# Side-chain preferences of a nanobody against a bacterial CBS domain-containing protein

The target, a bacterial CBS domain-containing protein or one domain of it, has the sequence: MMLSTTVTVRQILEQKGTAAHAVAPTVSVLDALTLMAKQDIGSVLVIENERLVGIFTERDYARKLALKGLTSRDATVGDLMTPNVCTVTPTHTIEAVMNIMTENRFRHLPVVEHGRIAGIVTIGDVVKAVIDLQEKTINHLSNYIAGDLTT

The starting binder is a nanobody (VHH) of 124 residues: EVQLVESGGGLVQPGGSLRLSCAASGFTFSNDGMGWFRQAPGQEREFVAWISGNGGSTDYSDSAKGRFTISRDNAKNTVYLQMNSLKPEDTGVYFCAAYGYRPVGPSIEERAYWGQGTQVTVSS

This is the structural model for those sequences.
Amino acid sequence: MMLSTTVTVRQILEQKGTAAHAVAPTVSVLDALTLMAKQDIGSVLVIENERLVGIFTERDYARKLALKGLTSRDATVGDLMTPNVCTVTPTHTIEAVMNIMTENRFRHLPVVEHGRIAGIVTIGDVVKAVIDLQEKTINHLSNYIAGDLTT
Amino acid sequence: EVQLVESGGGLVQPGGSLRLSCAASGFTFSNDGMGWFRQAPGQEREFVAWISGNGGSTDYSDSAKGRFTISRDNAKNTVYLQMNSLKPEDTGVYFCAAYGYRPVGPSIEERAYWGQGTQVTVSS
Repeated sequence: MMLSTTVTVRQILEQKGTAAHAVAPTVSVLDALTLMAKQDIGSVLVIENERLVGIFTERDYARKLALKGLTSRDATVGDLMTPNVCTVTPTHTIEAVMNIMTENRFRHLPVVEHGRIAGIVTIGDVVKAVIDLQEKTINHLSNYIAGDLTT
Repeated sequence: EVQLVESGGGLVQPGGSLRLSCAASGFTFSNDGMGWFRQAPGQEREFVAWISGNGGSTDYSDSAKGRFTISRDNAKNTVYLQMNSLKPEDTGVYFCAAYGYRPVGPSIEERAYWGQGTQVTVSS
């Protein structure tokens, strides 16, 4: 019999925090990178006219800046961002998120609930959640084996 | 200053209908998503419905799906909630809300605005 415990995006956001940093597409790449460094994050959401229009990541910078012949001061987030982002809700499971990330080659997914931005979930967050779940499963089995079922 | 003013609440029998309105001022209405929330006595405020700034996307709570319709008229700066097949469980104060995203330096920050609420009572 396989033990099954479902982890949701809501649980991930509760552990990592729900703050999602965002910038306008007109913000310079240098300013966005400065924000990302100060907050120790790998991505920011891009919002224009109250709408989520994209995501800007360190990967976007690394891959796109040189190819476009731009400097980080002169390029804007809009020039380099990943547009047309796929989103998930807090009720999505880590399995659903993993499928979306692998099928679409996304490493960062914005989380939206009832039209409100709730956060960002990353492949690193998903991996951490899987590891934490595996650790909890081992602890429960160890307690059962040791006869510690007085719960 | 942003102001949201709800109207259209009242007493209605089960199975009846009401149309709530929310007049908005103090911001560019067509850019902001708008929503309705409700609060029964002794309960936390709960989501009912949401509509995007351009009207192209909507979302509903499970209890509202199929019975309630959210709409907006950007020329009048007004959002509406048509409530049909009302039940006693729908009783509560209905609040209009706007969630905007405003520049603060290089960042965009969320700003939330709430109306004062309008009472809806569904009782025989």

The site consists mainly of strands and loops. Target Ala22, Val23, Ala24, Ile47 and Ile117 offer a nonpolar surface, accompanied by the acidic Glu50 and a stretch comprising His114, Gly115 and Arg116. The binder meets this site chiefly through its CDR3 and CDR2 loops and framework Phe47. Numbering is sequential along each chain and follows no antibody scheme.

All structures and binding effects described here are computed, not measured. Each candidate is built on, and compared with, the best design so far, called the reference.

## 1. G100R and Y101E

Against the target, the G100R/Y101E candidate is predicted to perform far worse than the reference. In CDR3, Tyr101 rests against target Ile47, Glu50 and Ile117, and its hydroxyl bonds to the Ile117 backbone, while binder Gly100 only grazes Glu50. The candidate has no reliable pose, but glutamate would plausibly be ill suited to a nonpolar surface beside another acid.

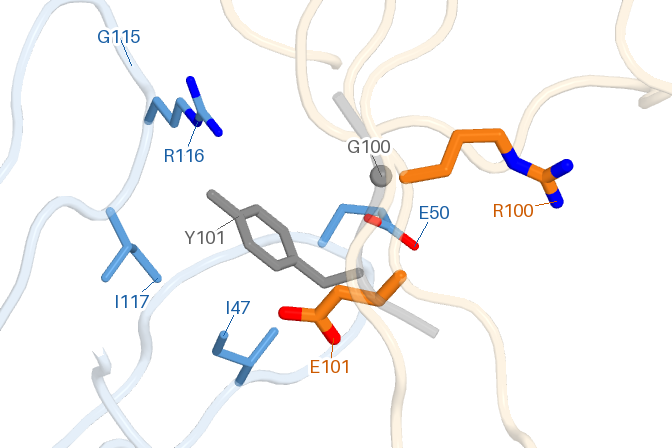
Y101E and G100R are laid onto the reference pose near target Ile47, Glu50 and Ile117, with old side chains gray, new ones orange and target residues blue. Here and below, any dashes link polar atoms that lie close in one sampled model; only those that persist from model to model count as bonds in the text.

## 2. D32T and W50I

For the modelled complex, D32T/W50I is a strongly affinity-reducing change. Threonine removes a CDR1 charge that lies close to the like-charged target Glu50, while isoleucine replaces the CDR2 tryptophan that covers target His114 and Gly115. Loss of that broad ring may outweigh any electrostatic relief, although no dependable pose confirms this.

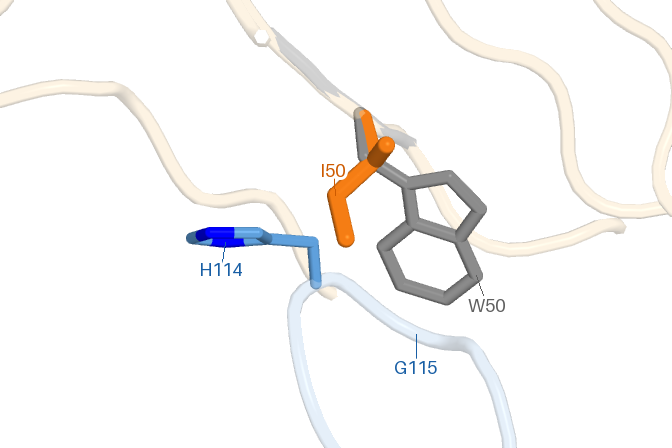
W50I is superimposed on the reference pose beside target His114 and Gly115.

## 3. G100M and Y101R

Under G100M/Y101R, predicted binding is far worse. The binder gives up the ring lying on target Ile47 and Ile117 and can no longer be placed confidently. Either charge at position 101 has now fared badly, but each came with the loss of Gly100, whose backbone flexibility may also matter.

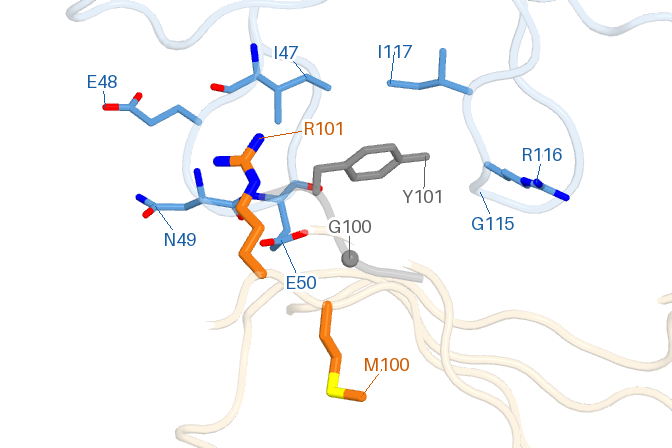
Y101R and G100M are overlaid on the reference pose near target Ile47, Glu50 and Arg116.

## 4. D32S and R102Y

The D32S/R102Y candidate performs worse than the reference in the predictions. Serine removes the acid near target Glu50, and binder Arg102 has no persistent target contact to lose. These contacts do not explain the decline, and the candidate's own pose is uncertain.

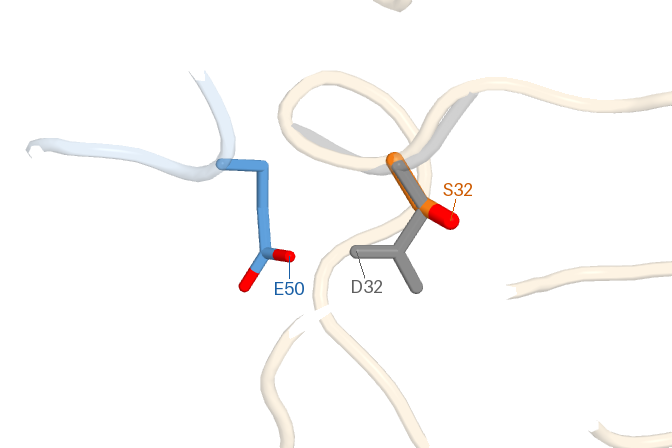
D32S is laid onto the reference pose next to target Glu50.

## 5. W50S and Y101R

Together, W50S and Y101R are expected to reduce affinity sharply. They remove aromatic packing from both target His114 and the Ile47/Ile117 surface, and no convincing complex emerges. Serine is probably too small to replace an indole, while arginine would bring positive charge near target Arg116.

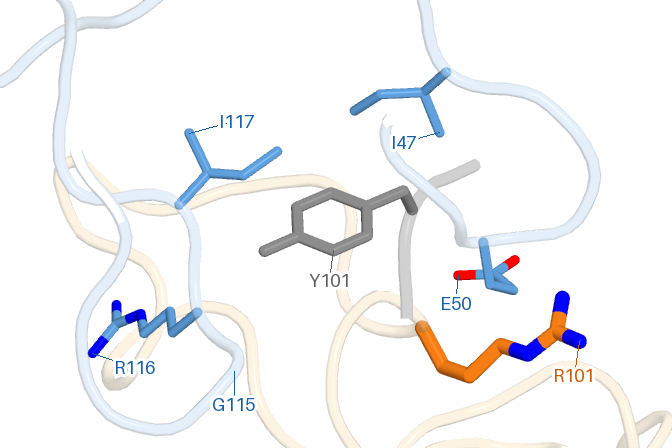
Y101R is superimposed on the reference pose among target Ile47, Arg116 and Ile117.

## 6. N31A and Y101D

With N31A/Y101D, computed binding is far worse. Binder Asn31 only brushes target Asn49 and Glu50, so suspicion falls on position 101, where a short, charged aspartate could hardly reproduce tyrosine's nonpolar packing. This remains an inference, since the mutations are paired and the pose is unresolved.

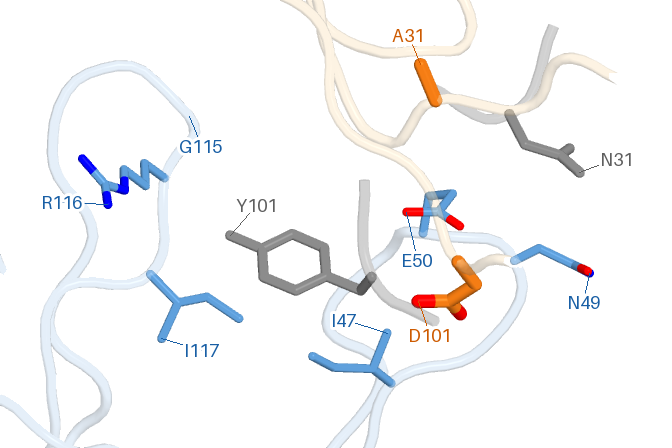
Y101D and N31A are overlaid on the reference pose near target Ile47, Asn49, Glu50 and Ile117.

## 7. W50L and I108Y

Against the target, W50L/I108Y is predicted to perform far worse than the reference. Ile108 in CDR3 fits against target Ala22, Val23, Ala24 and Ile47 and shares a backbone hydrogen bond with Ala22. Tyrosine may crowd this patch, and leucine may cover target His114 less well than tryptophan, but there is no trustworthy pose to test either idea.

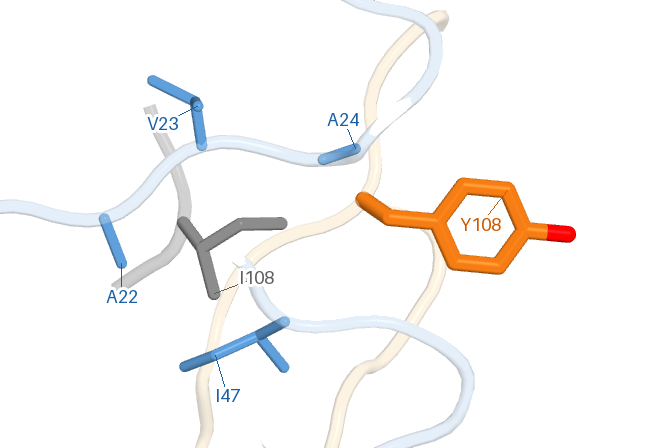
I108Y is laid onto the reference pose against target Ala22, Val23, Ala24 and Ile47.

## 8. W50L and Y101F

In the model, W50L/Y101F is a strongly affinity-reducing change. Phenylalanine keeps the ring but lacks the hydroxyl that bonds to target Ile117, whereas leucine abandons the flat aromatic face over target His114 and Gly115. The latter is the larger chemical change and the likelier cause, though the binder's placement is uncertain.

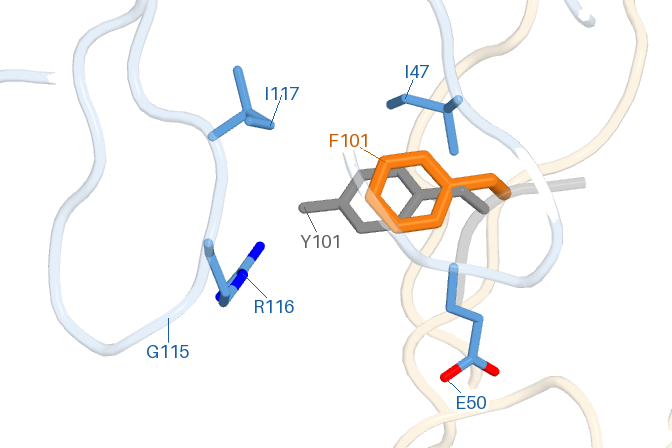
Y101F is shown with target Ile47, Glu50 and Ile117.

## 9. Y101L and I108V

Under Y101L/I108V, binding is expected to be worse. Both original side chains touch target Ile47, and both replacements are nonpolar but smaller. No pose is well supported, yet the result suggests that shape and reach matter here in addition to hydrophobicity.

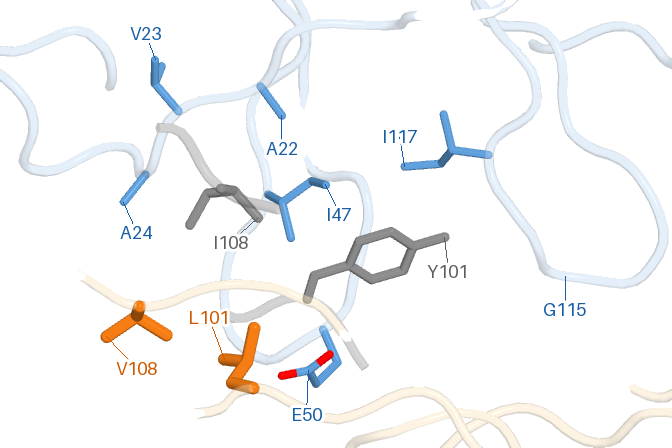
Y101L and I108V are superimposed on the reference pose near target Ala22, Ile47 and Ile117.

## 10. D59R and Y99D

The D59R/Y99D candidate is computed to perform far worse than the reference. Binder Asp59 originally hydrogen-bonds to target His114, and binder Tyr99 lies along target Arg116. Although an aspartate might attract that arginine, no credible pose results, perhaps because the ring's packing is lost or because Arg59 is a poor partner for the histidine.

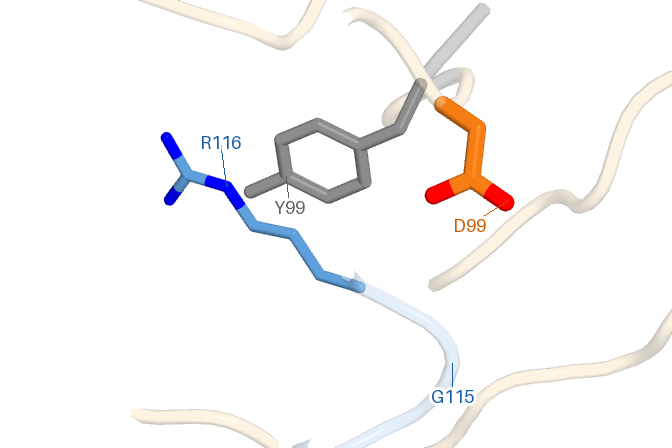
Y99D is overlaid on the reference pose beside target Gly115 and Arg116.

## 11. P106G and S107T

For the modelled complex, P106G/S107T is an affinity-enhancing change, and this candidate becomes the reference. Pro106 only skims the target, whereas Gly106 forms a backbone hydrogen bond with the backbone of target Ala22. Glycine has the amide hydrogen and flexibility that proline lacks, which may let CDR3 settle against the strand.

Thr107, like the serine before it, makes only glancing contact, though its contribution cannot be separated. Elsewhere, binder Asn31, Pro103 and Ile108 gain packing against target Arg51, Ala24 and Ala20, respectively.

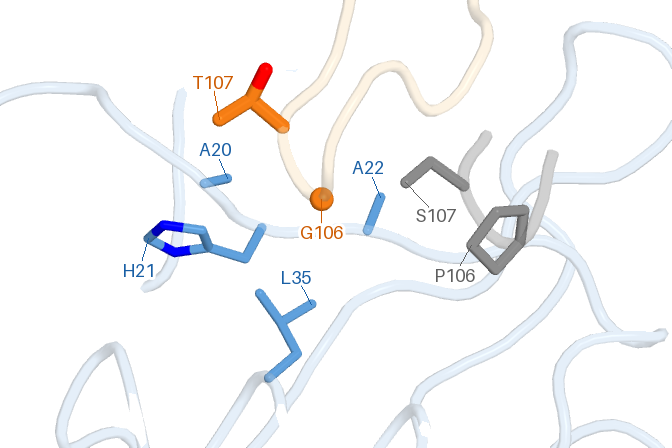
P106G and S107T are shown near target Ala20, His21, Ala22 and Leu35, with the old binder laid onto the new pose.

## 12. W50L and Y101F

With W50L/Y101F applied to the new reference, predicted binding is again far worse. The Tyr101 hydroxyl in this reference bonds to the backbones of target Gly115 and Ile117, and binder Trp50 still covers target His114. Removing both features leaves no reliable pose, so the altered CDR3 evidently does not compensate.

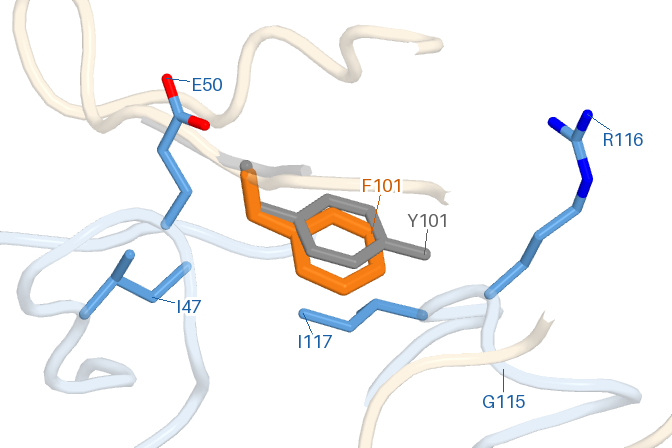
Y101F appears beside target Ile47, Gly115, Arg116 and Ile117.

## 13. D32M and D59E

Against the target, D32M/D59E is predicted to perform better than the reference, and both mutations are carried forward. The longer Glu59 hydrogen-bonds to the backbone of target His114 and adds packing against that residue. Binder Gly106 also gains a backbone hydrogen bond to target His21.

Met32 only grazes target Glu50 and gives up the salt bridge that Asp32 had by now formed with target Arg51. That bridge therefore appears dispensable, but neither mutation can be credited alone.

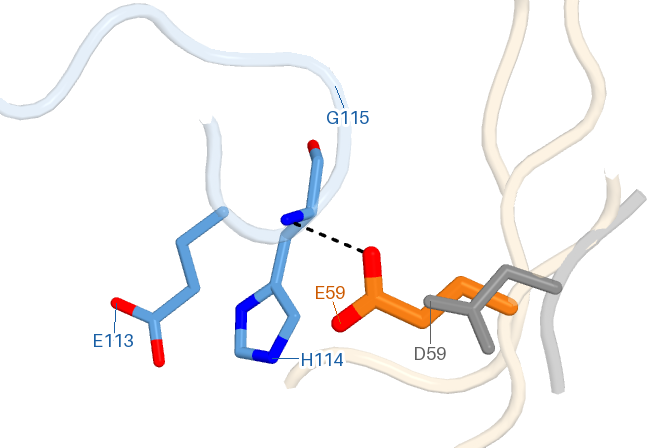
D59E is shown with target Glu113, His114 and Gly115.

## 14. Y99I and Y101F

In the computed complex, Y99I/Y101F is roughly affinity-neutral, so the reference is retained. Ile99 lies against target Arg116 as tyrosine did. Phe101 loses the hydroxyl bond to target Ile117 but keeps its packing and its backbone bond to target Glu50. Both Phe101 and binder Glu110 gain packing on Arg116, while backbone hydrogen bonds from binder Gly106 and Ile108 to target His21 and Ala20 disappear.

Tolerance of phenylalanine here points to W50L as the main liability in candidates 8 and 12, although the backgrounds differ.

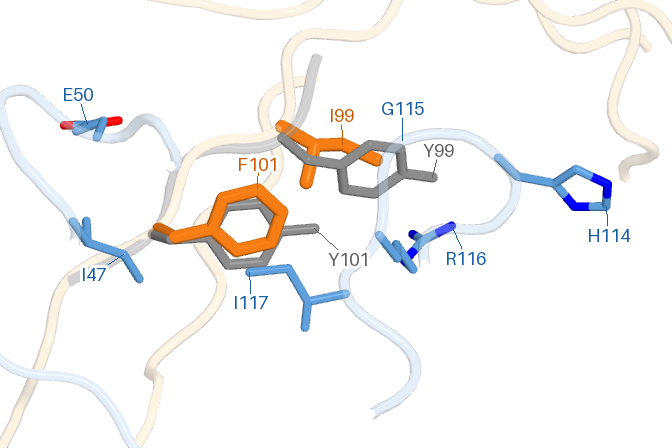
Y101F and Y99I are shown among target Ile47, Glu50, Arg116 and Ile117.

## 15. Y99W and E110P

Under Y99W/E110P, modelled binding is worse. Trp99 extends over target Gly115 and Arg116 and bonds to the His114 backbone, while binder Tyr101 gains a bond to the Gly115 backbone. Pro110, however, loses the salt bridge to Arg116 and makes no lasting contact. That loss, or proline's constraint on the loop, probably outweighs the gains.

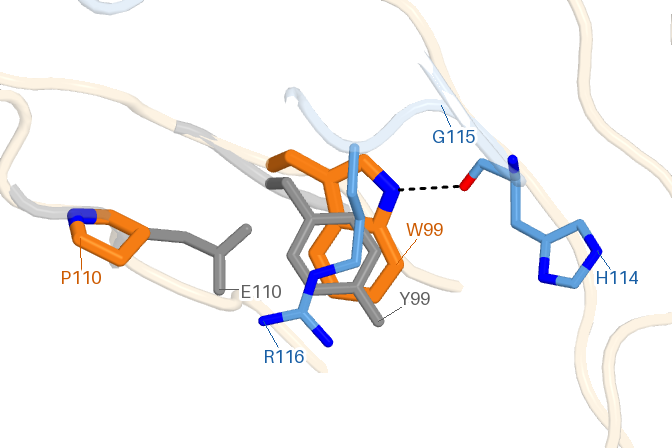
Y99W and E110P appear with target His114, Gly115 and Arg116.

## 16. E59D and Y101H

The E59D/Y101H candidate is predicted to outperform the reference and replaces it. His101 preserves the hydrogen bonds to the backbones of target Glu50 and Ile117 and still rests on Ile117, while trading contact with target Ile47 for Arg116. A compact ring able to donate a hydrogen bond seems to suit this partly polar spot.

Position 59 returns to aspartate, which both bonds to and lies against target His114. The gain comes despite the loss of backbone hydrogen bonds to target Ala20 and His21, and cannot be assigned to either mutation alone.

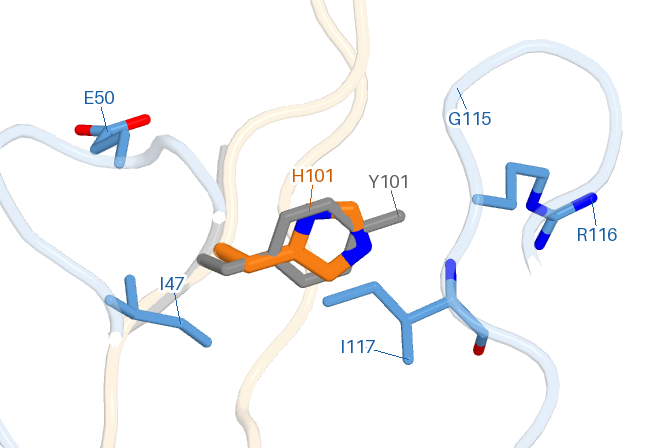
Y101H is shown with target Ile47, Glu50, Arg116 and Ile117.

## 17. G100V and E110I

For the binder in complex, G100V/E110I is predicted to be strongly affinity-reducing. The pose changes: where Glu110 paired with target Arg116, Ile110 meets target Tyr61, Leu65 and Ser72, and Val100 has no stable contact. Losing the salt bridge, restricting the backbone at position 100, or both may destabilize the original arrangement.

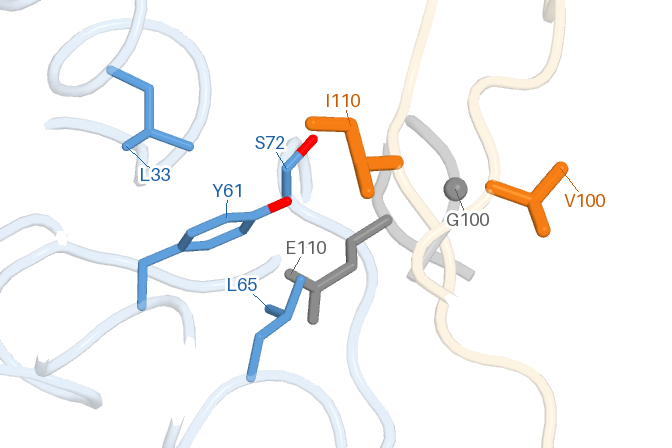
E110I and G100V are shown with target Tyr61, Leu65 and Ser72, with the old binder laid onto the new pose.

## 18. D59P and G106F

Under D59P/G106F, computed binding is far worse. Proline cannot reproduce aspartate's hydrogen bond to target His114, and a bulky phenylalanine may prevent the close backbone approach to target Ala22. Without a dependable pose, both explanations are tentative.

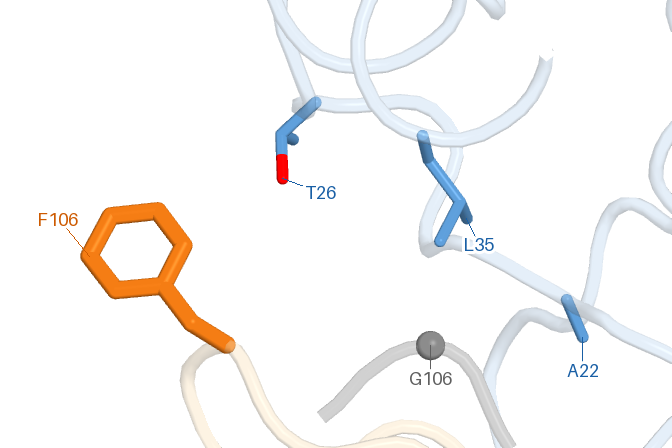
G106F is laid onto the reference pose near target Ala22, Thr26 and Leu35.

## The best design and the target's preferences

Candidate 16 is the best overall. It carries D32M, Y101H, P106G and S107T and is predicted to bind far better than the starting design, with moderate confidence in the modelled interface.

Its sequence is: EVQLVESGGGLVQPGGSLRLSCAASGFTFSNMGMGWFRQAPGQEREFVAWISGNGGSTDYSDSAKGRFTISRDNAKNTVYLQMNSLKPEDTGVYFCAAYGHRPVGGTIEERAYWGQGTQVTVSS

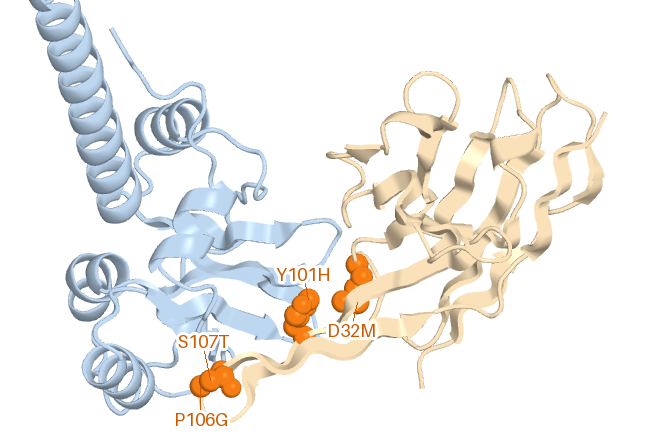
The whole final complex shows the target in pale blue and the binder in pale orange, with side chains that differ from the start as orange spheres.

Around target His114 and Gly115, the predictions favor a broad tryptophan ring at binder position 50, supported by Phe47 and an acid of either length at 59. Target Arg116 appears best served by a salt bridge from binder Glu110 and a packing side chain at 99, such as tyrosine or possibly isoleucine. Position 101 favors an aromatic ring against target Ile117, with histidine present in the best design.

Along the nonpolar patch around target Ala22 and Ile47, the predictions favor binder Pro103 and Ile108 for packing and Gly106 for backbone pairing. Binder Met32 and Tyr113 complete the interface at target Arg51 and Glu50, respectively. Because every mutation was tested in a pair, the cautions are inferences, but the predictions disfavor shrinking Trp50, replacing Gly100 or Glu110, placing a charged or aliphatic residue at 101, introducing arginine or proline at 59, and adding bulky rings at 106 or 108.